Biochemist: The target is a GntR family transcriptional regulator from Lactobacillales.

Target sequence: MNILLSHKSNKPIYEQIKSQIKNSILSGQLIEGEPLPSIRKLAKDLEVSVITTKRAYEDLEAEGYVTSLVGKGTFVAKQEVGKLKESKIRQIEHHLEIVIEDAQVVGLSLENLQQLLKSKFKEE

Starting minibinder sequence: SEEDEKKFKFEENDLKIFLKRAKELSKDGKVTKESLKKAFEEQLGSPEGGENAEEDRRAFKVFLKKLRDYIVN

In silico complex, binder last:
């Protein structure tokens, strides 16, 4: 699990941790039942306070992404994958609307946008 | 309160992390209440606004108390 924190971001570090774990679950990089590192191990690895990682995990559990078992740790919870994917697709559609508006301003064609999209997928 | 202090556990290593960051966020390298607030907000969000403002405010009060005790001792 790779978490990249930015002190230049407008989002608090606990939100950055929460968002990146949530996206890993939604993308399938972390699957149901998979253990997360302990809050202390994560805090040590990221060089952040334990209360910060604790808050991120508490929020993820409150939102239904993980389950904590006393004495056992924190695990990826069972998800309704269809509803989560649908929500993410709607977000993608919204971003595409913005991209299309900008493309119209500078005169990019559909073919131009298709080539840009292909290039971005090659970058990974 | 004692209940808040048990709920919002700031360990010694956590306090060191916040102190180091507060120095980095200050203009002159001096730790102030403002730079401590910025360090707290950077990791945990604003104690004066947001969805959990009351709880964050209580956590910030505990943070300041623990930090003061750490510096004095």
């Amino acid at each position: 699990m790779n978490i990249l924190l930015s002190h230049k971001s407008n989002k608090p570090i606990y939100e950055q941790i929460k968002s990146q774990i949530k996206n890993s679950i939604l993308s399938g990089q972390l699957i149901e039942g998979e253990p997360l590192p302990s809050i202390r191990k994560l805090a040590k690895d990221l060089e952040v306070s334990v209360i910060t990682t604790k808050r991120a995990y508490e929020d993820l559990e409150a939102e239904g992404y993980v389950t904590s078992l006393v004495g056992k740790g924190t695990f990826v919870a069972k998800q309704e994958v269809g509803k989560l994917k649908e929500s993410k697709i709607r977000q993608i559609e919204h971003h595409l609307e913005i991209v299309i508006e900008d493309a119209q301003v500078v005169g990019l064609s559909l073919e131009n946008l298709q080539q840009l999209l292909k290039s971005k997928f090659k970058e990974e | 309160s004692e209940e808040d202090e048990k709920k919002f556990k700031f360990e010694e290593n956590d306090l060191k992390i916040f102190l180091k960051r507060a120095k980095e966020l200050s203009k002159d390298g001096k730790v102030t209440k403002e730079s401590l607030k910025k360090a707290f907000e950077e990791q945990l969000g604003s104690p004066e606004g947001g969805e959990n403002a009351e709880e964050d405010r209580r956590a910030f009060k505990v943070f300041l108390k623990k930090l003061r005790d750490y510096i004095v001792n």

Structural biologist: All the structures and binding outcomes here are predicted rather than measured.

Biochemist: The first trial is L44S, in the binder's third helix. What happens?

Structural biologist: It is predicted to weaken binding. Leu44 rests against the target's Ile51 and Thr52, and its backbone hydrogen-bonds to Arg55. Serine yields no reliable bound arrangement, perhaps because a small polar group cannot cover that patch. The starting design remains the running best.

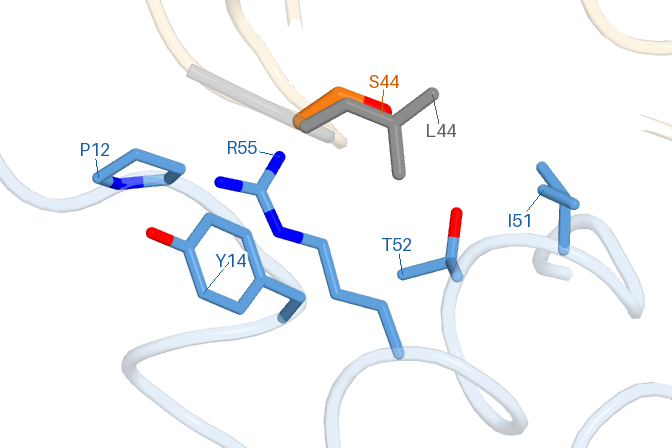
L44S near target Ile51, Thr52 and Arg55, with the old side chain gray, the new one orange and target residues blue. These views use one predicted model apiece and draw its polar contacts as dashes; the text goes by what most predictions agree on, which may be fewer bonds.

Biochemist: What about N13Y, in the second helix?

Structural biologist: That gives a large predicted gain. Asn13 has no lasting contact, whereas tyrosine hydrogen-bonds to the backbone of target Ala43 and Val48 and lies against Ala43, Lys44 and Val50. Binder Gln43 also gains contact with target Val48. The ring probably buries surface while holding its hydroxyl within reach of the backbone. N13Y is carried forward.

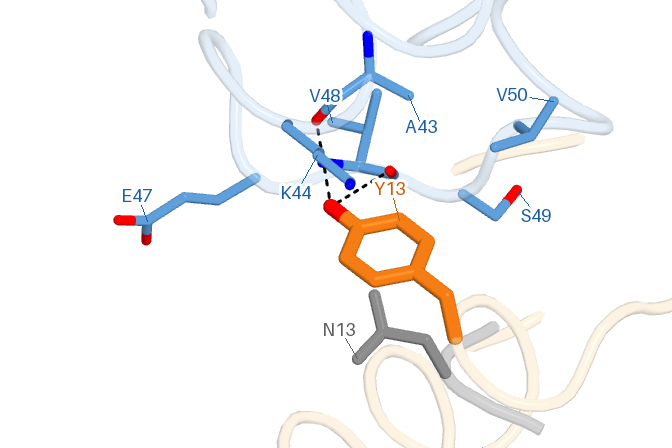
N13Y with target Ala43, Lys44, Val48 and Val50.

Biochemist: And E42Y, in the third helix?

Structural biologist: Predicted affinity decreases, so Glu42 stays. Tyrosine keeps the main-chain hydrogen bond with target Ile13 but loses glutamate's bond to His7. The binder's neighboring Gln43 also loses interactions with target Ile13, Val48 and Ser49, suggesting that the ring unsettles this end of the helix.

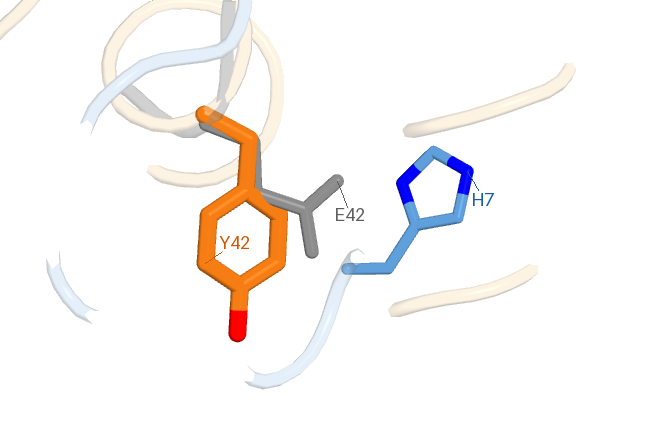
E42Y beside target His7.

Biochemist: How does K20N fare, in the second helix?

Structural biologist: Predicted binding is essentially unchanged. Neither lysine nor asparagine consistently reaches the target, which probably explains why. The running best keeps Lys20.

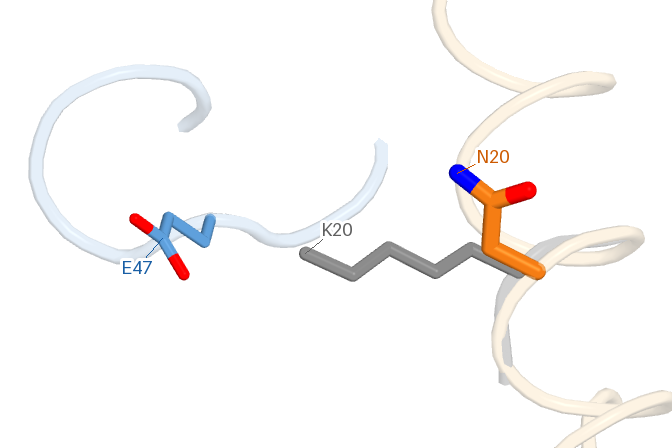
K20N with target Glu47.

Biochemist: What do F18Y, E41L and Q43R do together?

Structural biologist: The variant is far inferior by the score and is dropped. In the running best, Phe18 in the second helix meets target Ser49, and Glu41 in the third grazes target Pro12. Binder Gln43 hydrogen-bonds to target Ser49 and Thr52, and through its backbone to Ile13 and Tyr14. The variant cannot be placed with confidence. Arginine may disrupt that network, but no single substitution can be blamed.

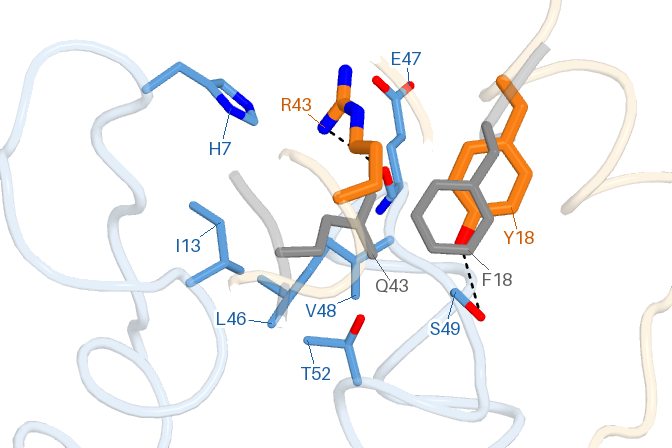
Q43R and F18Y with target Ile13, Val48, Ser49 and Thr52.

Biochemist: What about E11S, in the loop before the second helix?

Structural biologist: It is about level by the score, and Glu11 stays. Glutamate forms a salt bridge with target Arg40, while serine has no stable partner. The bridge seems to add little, as is common when water competes for both charges.

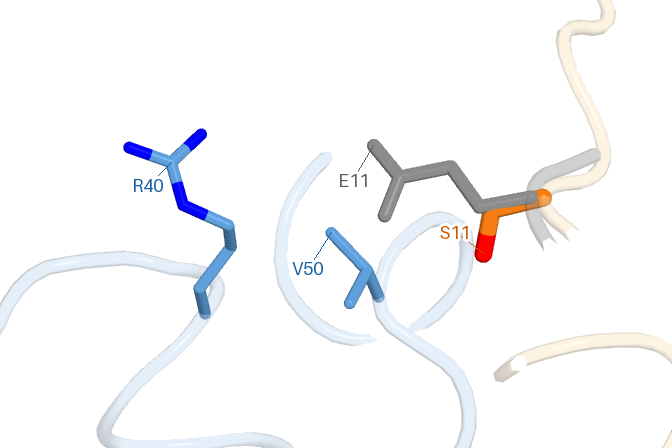
E11S near target Arg40 and Val50.

Biochemist: The next trial combines E42T, L44K and G45P, where the third helix runs into a loop.

Structural biologist: It brings a large predicted loss, and none of them is kept. Beforehand, binder Glu42 bonds to target His7, Leu44 covers target Ile51 and Thr52, and Gly45 brushes target Pro12. Afterwards, no dependable complex emerges. A shorter side chain, a charge on a nonpolar patch and a stiffened backbone could each contribute.

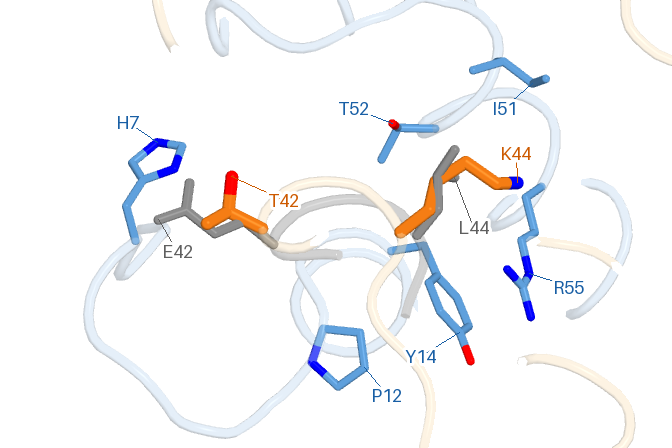
L44K and E42T with target His7, Pro12, Ile51 and Thr52.

Biochemist: And L44F, together with D56N and A59M in the fourth helix?

Structural biologist: This design is predicted to bind more tightly and becomes the running best. Phe44 still covers target Ile51 and Thr52, though the backbone bond to Arg55 goes. Asn56 replaces a salt bridge to that arginine with a hydrogen bond, and Met59 skims target Ile51 and Arg55, where alanine has no regular contact. Elsewhere, binder Asn52 gains a hydrogen bond to target Tyr14, while binder Asp14 and Gln43 shed some contacts. Fuller burial of Ile51 may help, but the substitutions cannot be credited separately.

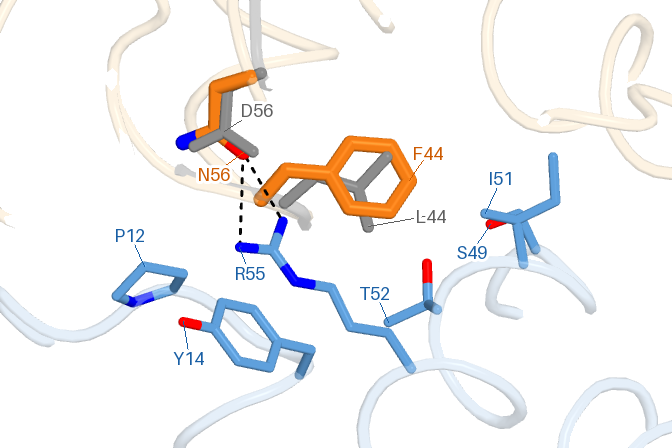
L44F and D56N with target Tyr14, Ile51, Thr52 and Arg55.

Biochemist: What does Y13M do?

Structural biologist: Predicted affinity decreases sharply, so Tyr13 stays. Methionine keeps neither the bonds to the backbone of target Ala43 and Val48 nor the packing around Lys44 and Val50. Binder Ile17 also loses touch with target Glu47 and Val48, and binder Arg21 with target His7. A flexible nonpolar side chain with no hydrogen-bond donor seems unable to anchor this helix.

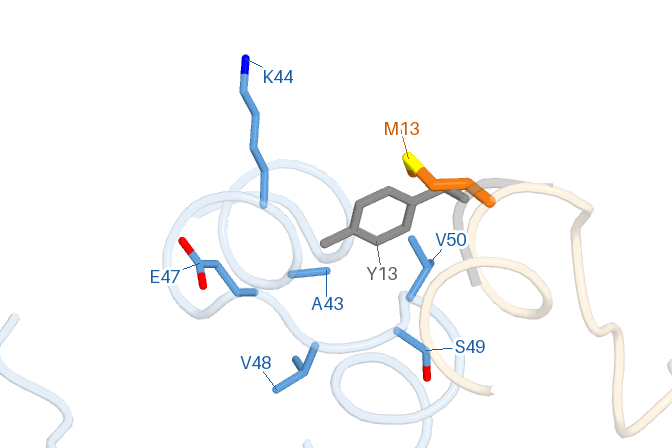
Y13M with target Ala43, Lys44, Val48 and Val50.

Biochemist: And D14K, next door in the binder?

Structural biologist: It is predicted to bind far more weakly and is set aside. Asp14 sits against target Ser49 and hydrogen-bonds to the backbone of Val50; with lysine, the binder's placement becomes uncertain. Aspartate probably accepts a bond from an exposed amide at the start of the target's helix, which a long, positive side chain cannot do.

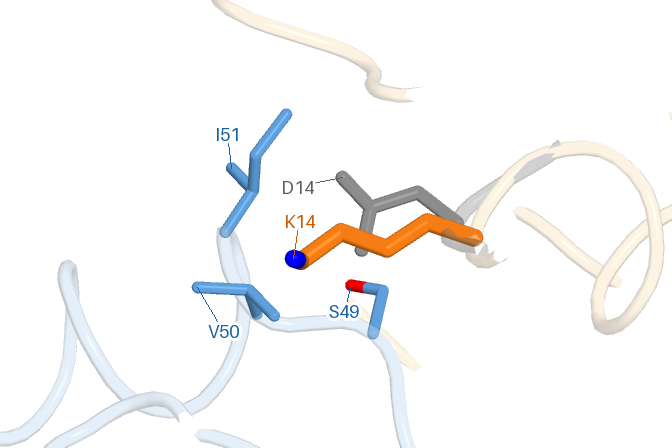
D14K, with the variant laid onto the earlier design's pose, near target Ser49, Val50 and Ile51.

Biochemist: How about K9E, in the loop before the second helix?

Structural biologist: Predicted affinity hardly moves, and Lys9 is retained. Either residue only grazes target Ile51, so the charge at this edge appears to matter little.

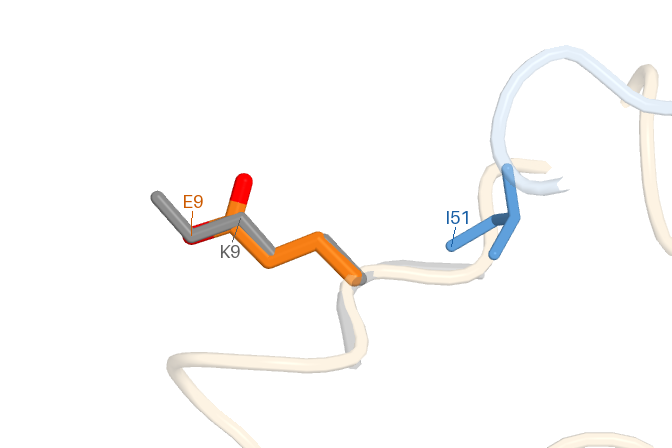
K9E with target Ile51.

Biochemist: What happens with F10I, in the same loop?

Structural biologist: The predicted loss is large, so Phe10 stays. Phenylalanine leans on target Ile51, but isoleucine makes no persistent contact. Target Ser49 also loses binder Phe18 and meets binder Tyr13 instead. Being hydrophobic is apparently not enough; the shorter, branched side chain may lack the reach.

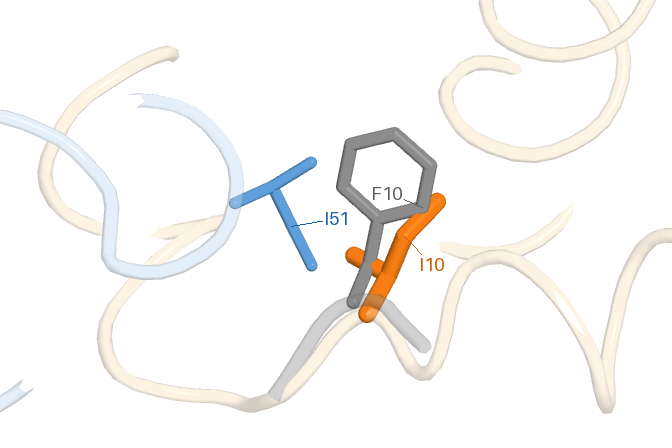
F10I beside target Ile51.

Biochemist: And F10Y?

Structural biologist: It roughly ties with the running best by the score, and is not adopted. Tyrosine preserves the contact with target Ile51, and binder Asp14 picks up contact with target Val50. That suggests the ring does the work and the hydroxyl is simply tolerated.

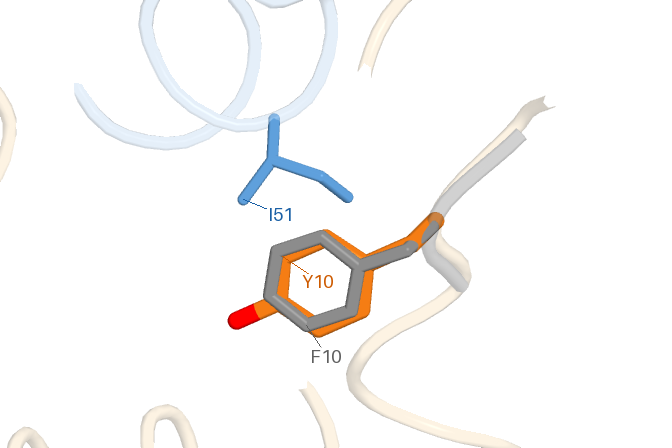
F10Y beside target Ile51.

Biochemist: What does D14M give?

Structural biologist: It is predicted to weaken binding greatly, so Asp14 remains. Where aspartate engages target Ser49 and the Val50 backbone, methionine leaves no convincing binding mode. Since a neutral replacement fares poorly too, lysine's charge is unlikely to be the whole explanation. Both lack the short carboxylate.

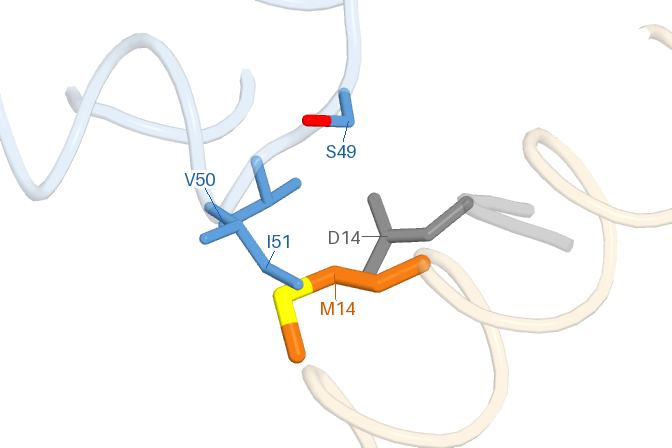
D14M near target Ser49, Val50 and Ile51.

Biochemist: How does F10Q compare?

Structural biologist: By the score it is far inferior, and it is discarded. Glutamine trades the ring's contact with target Ile51 for a hydrogen bond to Arg40 and contact with Val50. Binder Asp14 gains interactions with target Val50 and Ile51, but binder Glu11 loses its salt bridge and Ile17 leaves target Glu47. The new contacts apparently cannot replace an aromatic ring on Ile51.

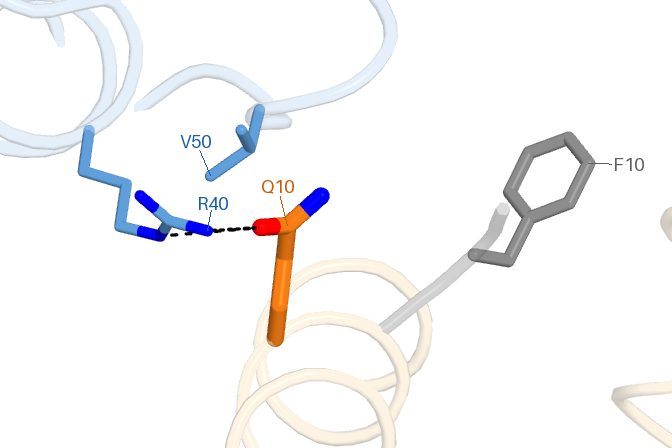
F10Q, with the old binder laid onto the new pose, near target Arg40 and Val50.

Biochemist: What about Q43Y, in the third helix?

Structural biologist: Predicted affinity increases, making this the running best. Tyrosine gives up glutamine's hydrogen bond to target Thr52 but nestles among His7, Ile13, Val48 and Thr52, keeping the main-chain bonds with Ile13 and Tyr14. Binder Glu11 and Asp14 gain contact with target Val50, and Asp14 bonds to the backbone of target Ile51, although binder Ile17 leaves target Glu47. The ring probably fills this partly nonpolar site more completely.

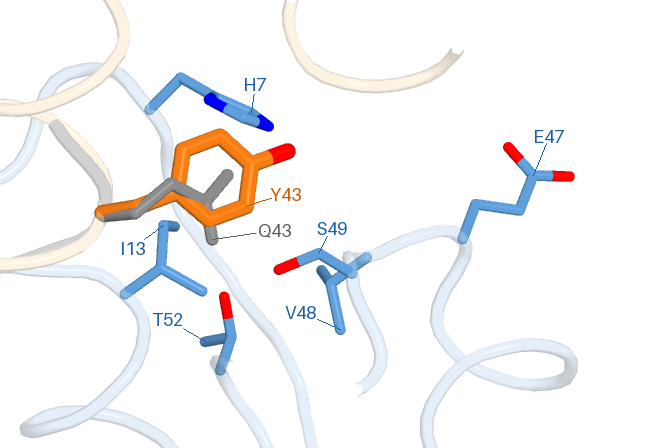
Q43Y, with the old binder laid onto the new pose, among target His7, Ile13, Val48 and Thr52.

Biochemist: And Y13R, E42Q and K66V together?

Structural biologist: They give a predicted loss and are not kept. Arg13 retains the bonds to the backbone of target Ala43 and Val48, but not tyrosine's packing against Lys44 and Val50. Gln42 preserves glutamate's bonds to target His7 and Ile13, and position 66, in the fourth helix, has no lasting contact either way. Binder Glu11 also loses target Val50, and Asp14 its bond to target Ile51. The missing ring is a plausible cause, though this trial does not isolate it.

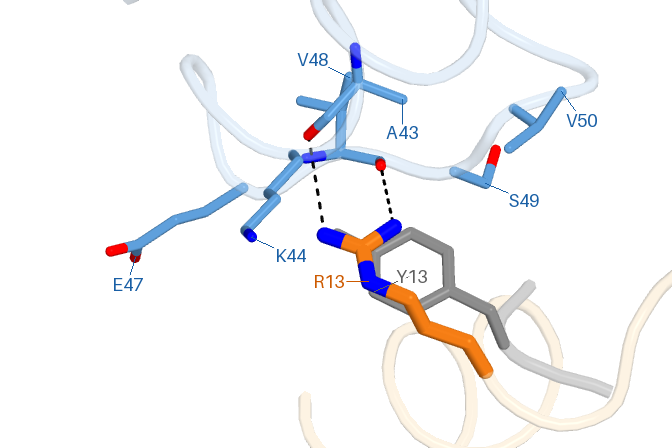
Y13R with target Ala43, Lys44, Val48 and Val50.

Biochemist: Which design is best overall?

Structural biologist: The one carrying N13Y, Q43Y, L44F, D56N and A59M. It is predicted to bind far more tightly than the start, with a confidently modelled interface.

Final sequence: SEEDEKKFKFEEYDLKIFLKRAKELSKDGKVTKESLKKAFEEYFGSPEGGENAEENRRMFKVFLKKLRDYIVN

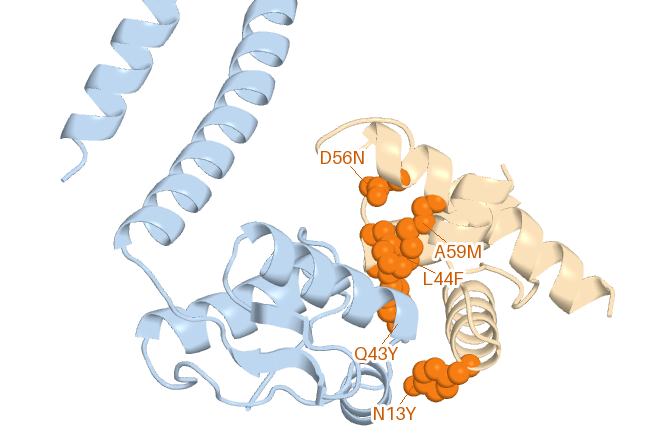
The whole final complex, with the target pale blue, the binder pale orange and side chains that differ from the start as orange spheres.

Biochemist: So what does this target want from a binder?

Structural biologist: The predictions favor aromatic rings around the target's stretch from Val48 to Thr52, combined with hydrogen bonds to its exposed backbone. At binder position 13 they favor tyrosine, which offers both packing and a donor. Position 14 suits aspartate, facing the backbone of target Val50 and Ile51, and position 10 suits phenylalanine or tyrosine against Ile51.

In the binder's third helix, they favor a hydrogen-bonding partner for target His7 at position 42, such as glutamate, then tyrosine at 43 and a large nonpolar residue at 44. Phe44, Asn56 and Met59 are supported only as a set. Binder positions 9, 11 and 20 tolerate the substitutions tried, even when a salt bridge disappears.

The predictions argue against removing the rings at 10 and 13, replacing Asp14 with lysine or methionine, and putting tyrosine at 42 or serine at 44. Positive charges at 43 and 44 also look unfavorable, though that evidence comes only from combined substitutions.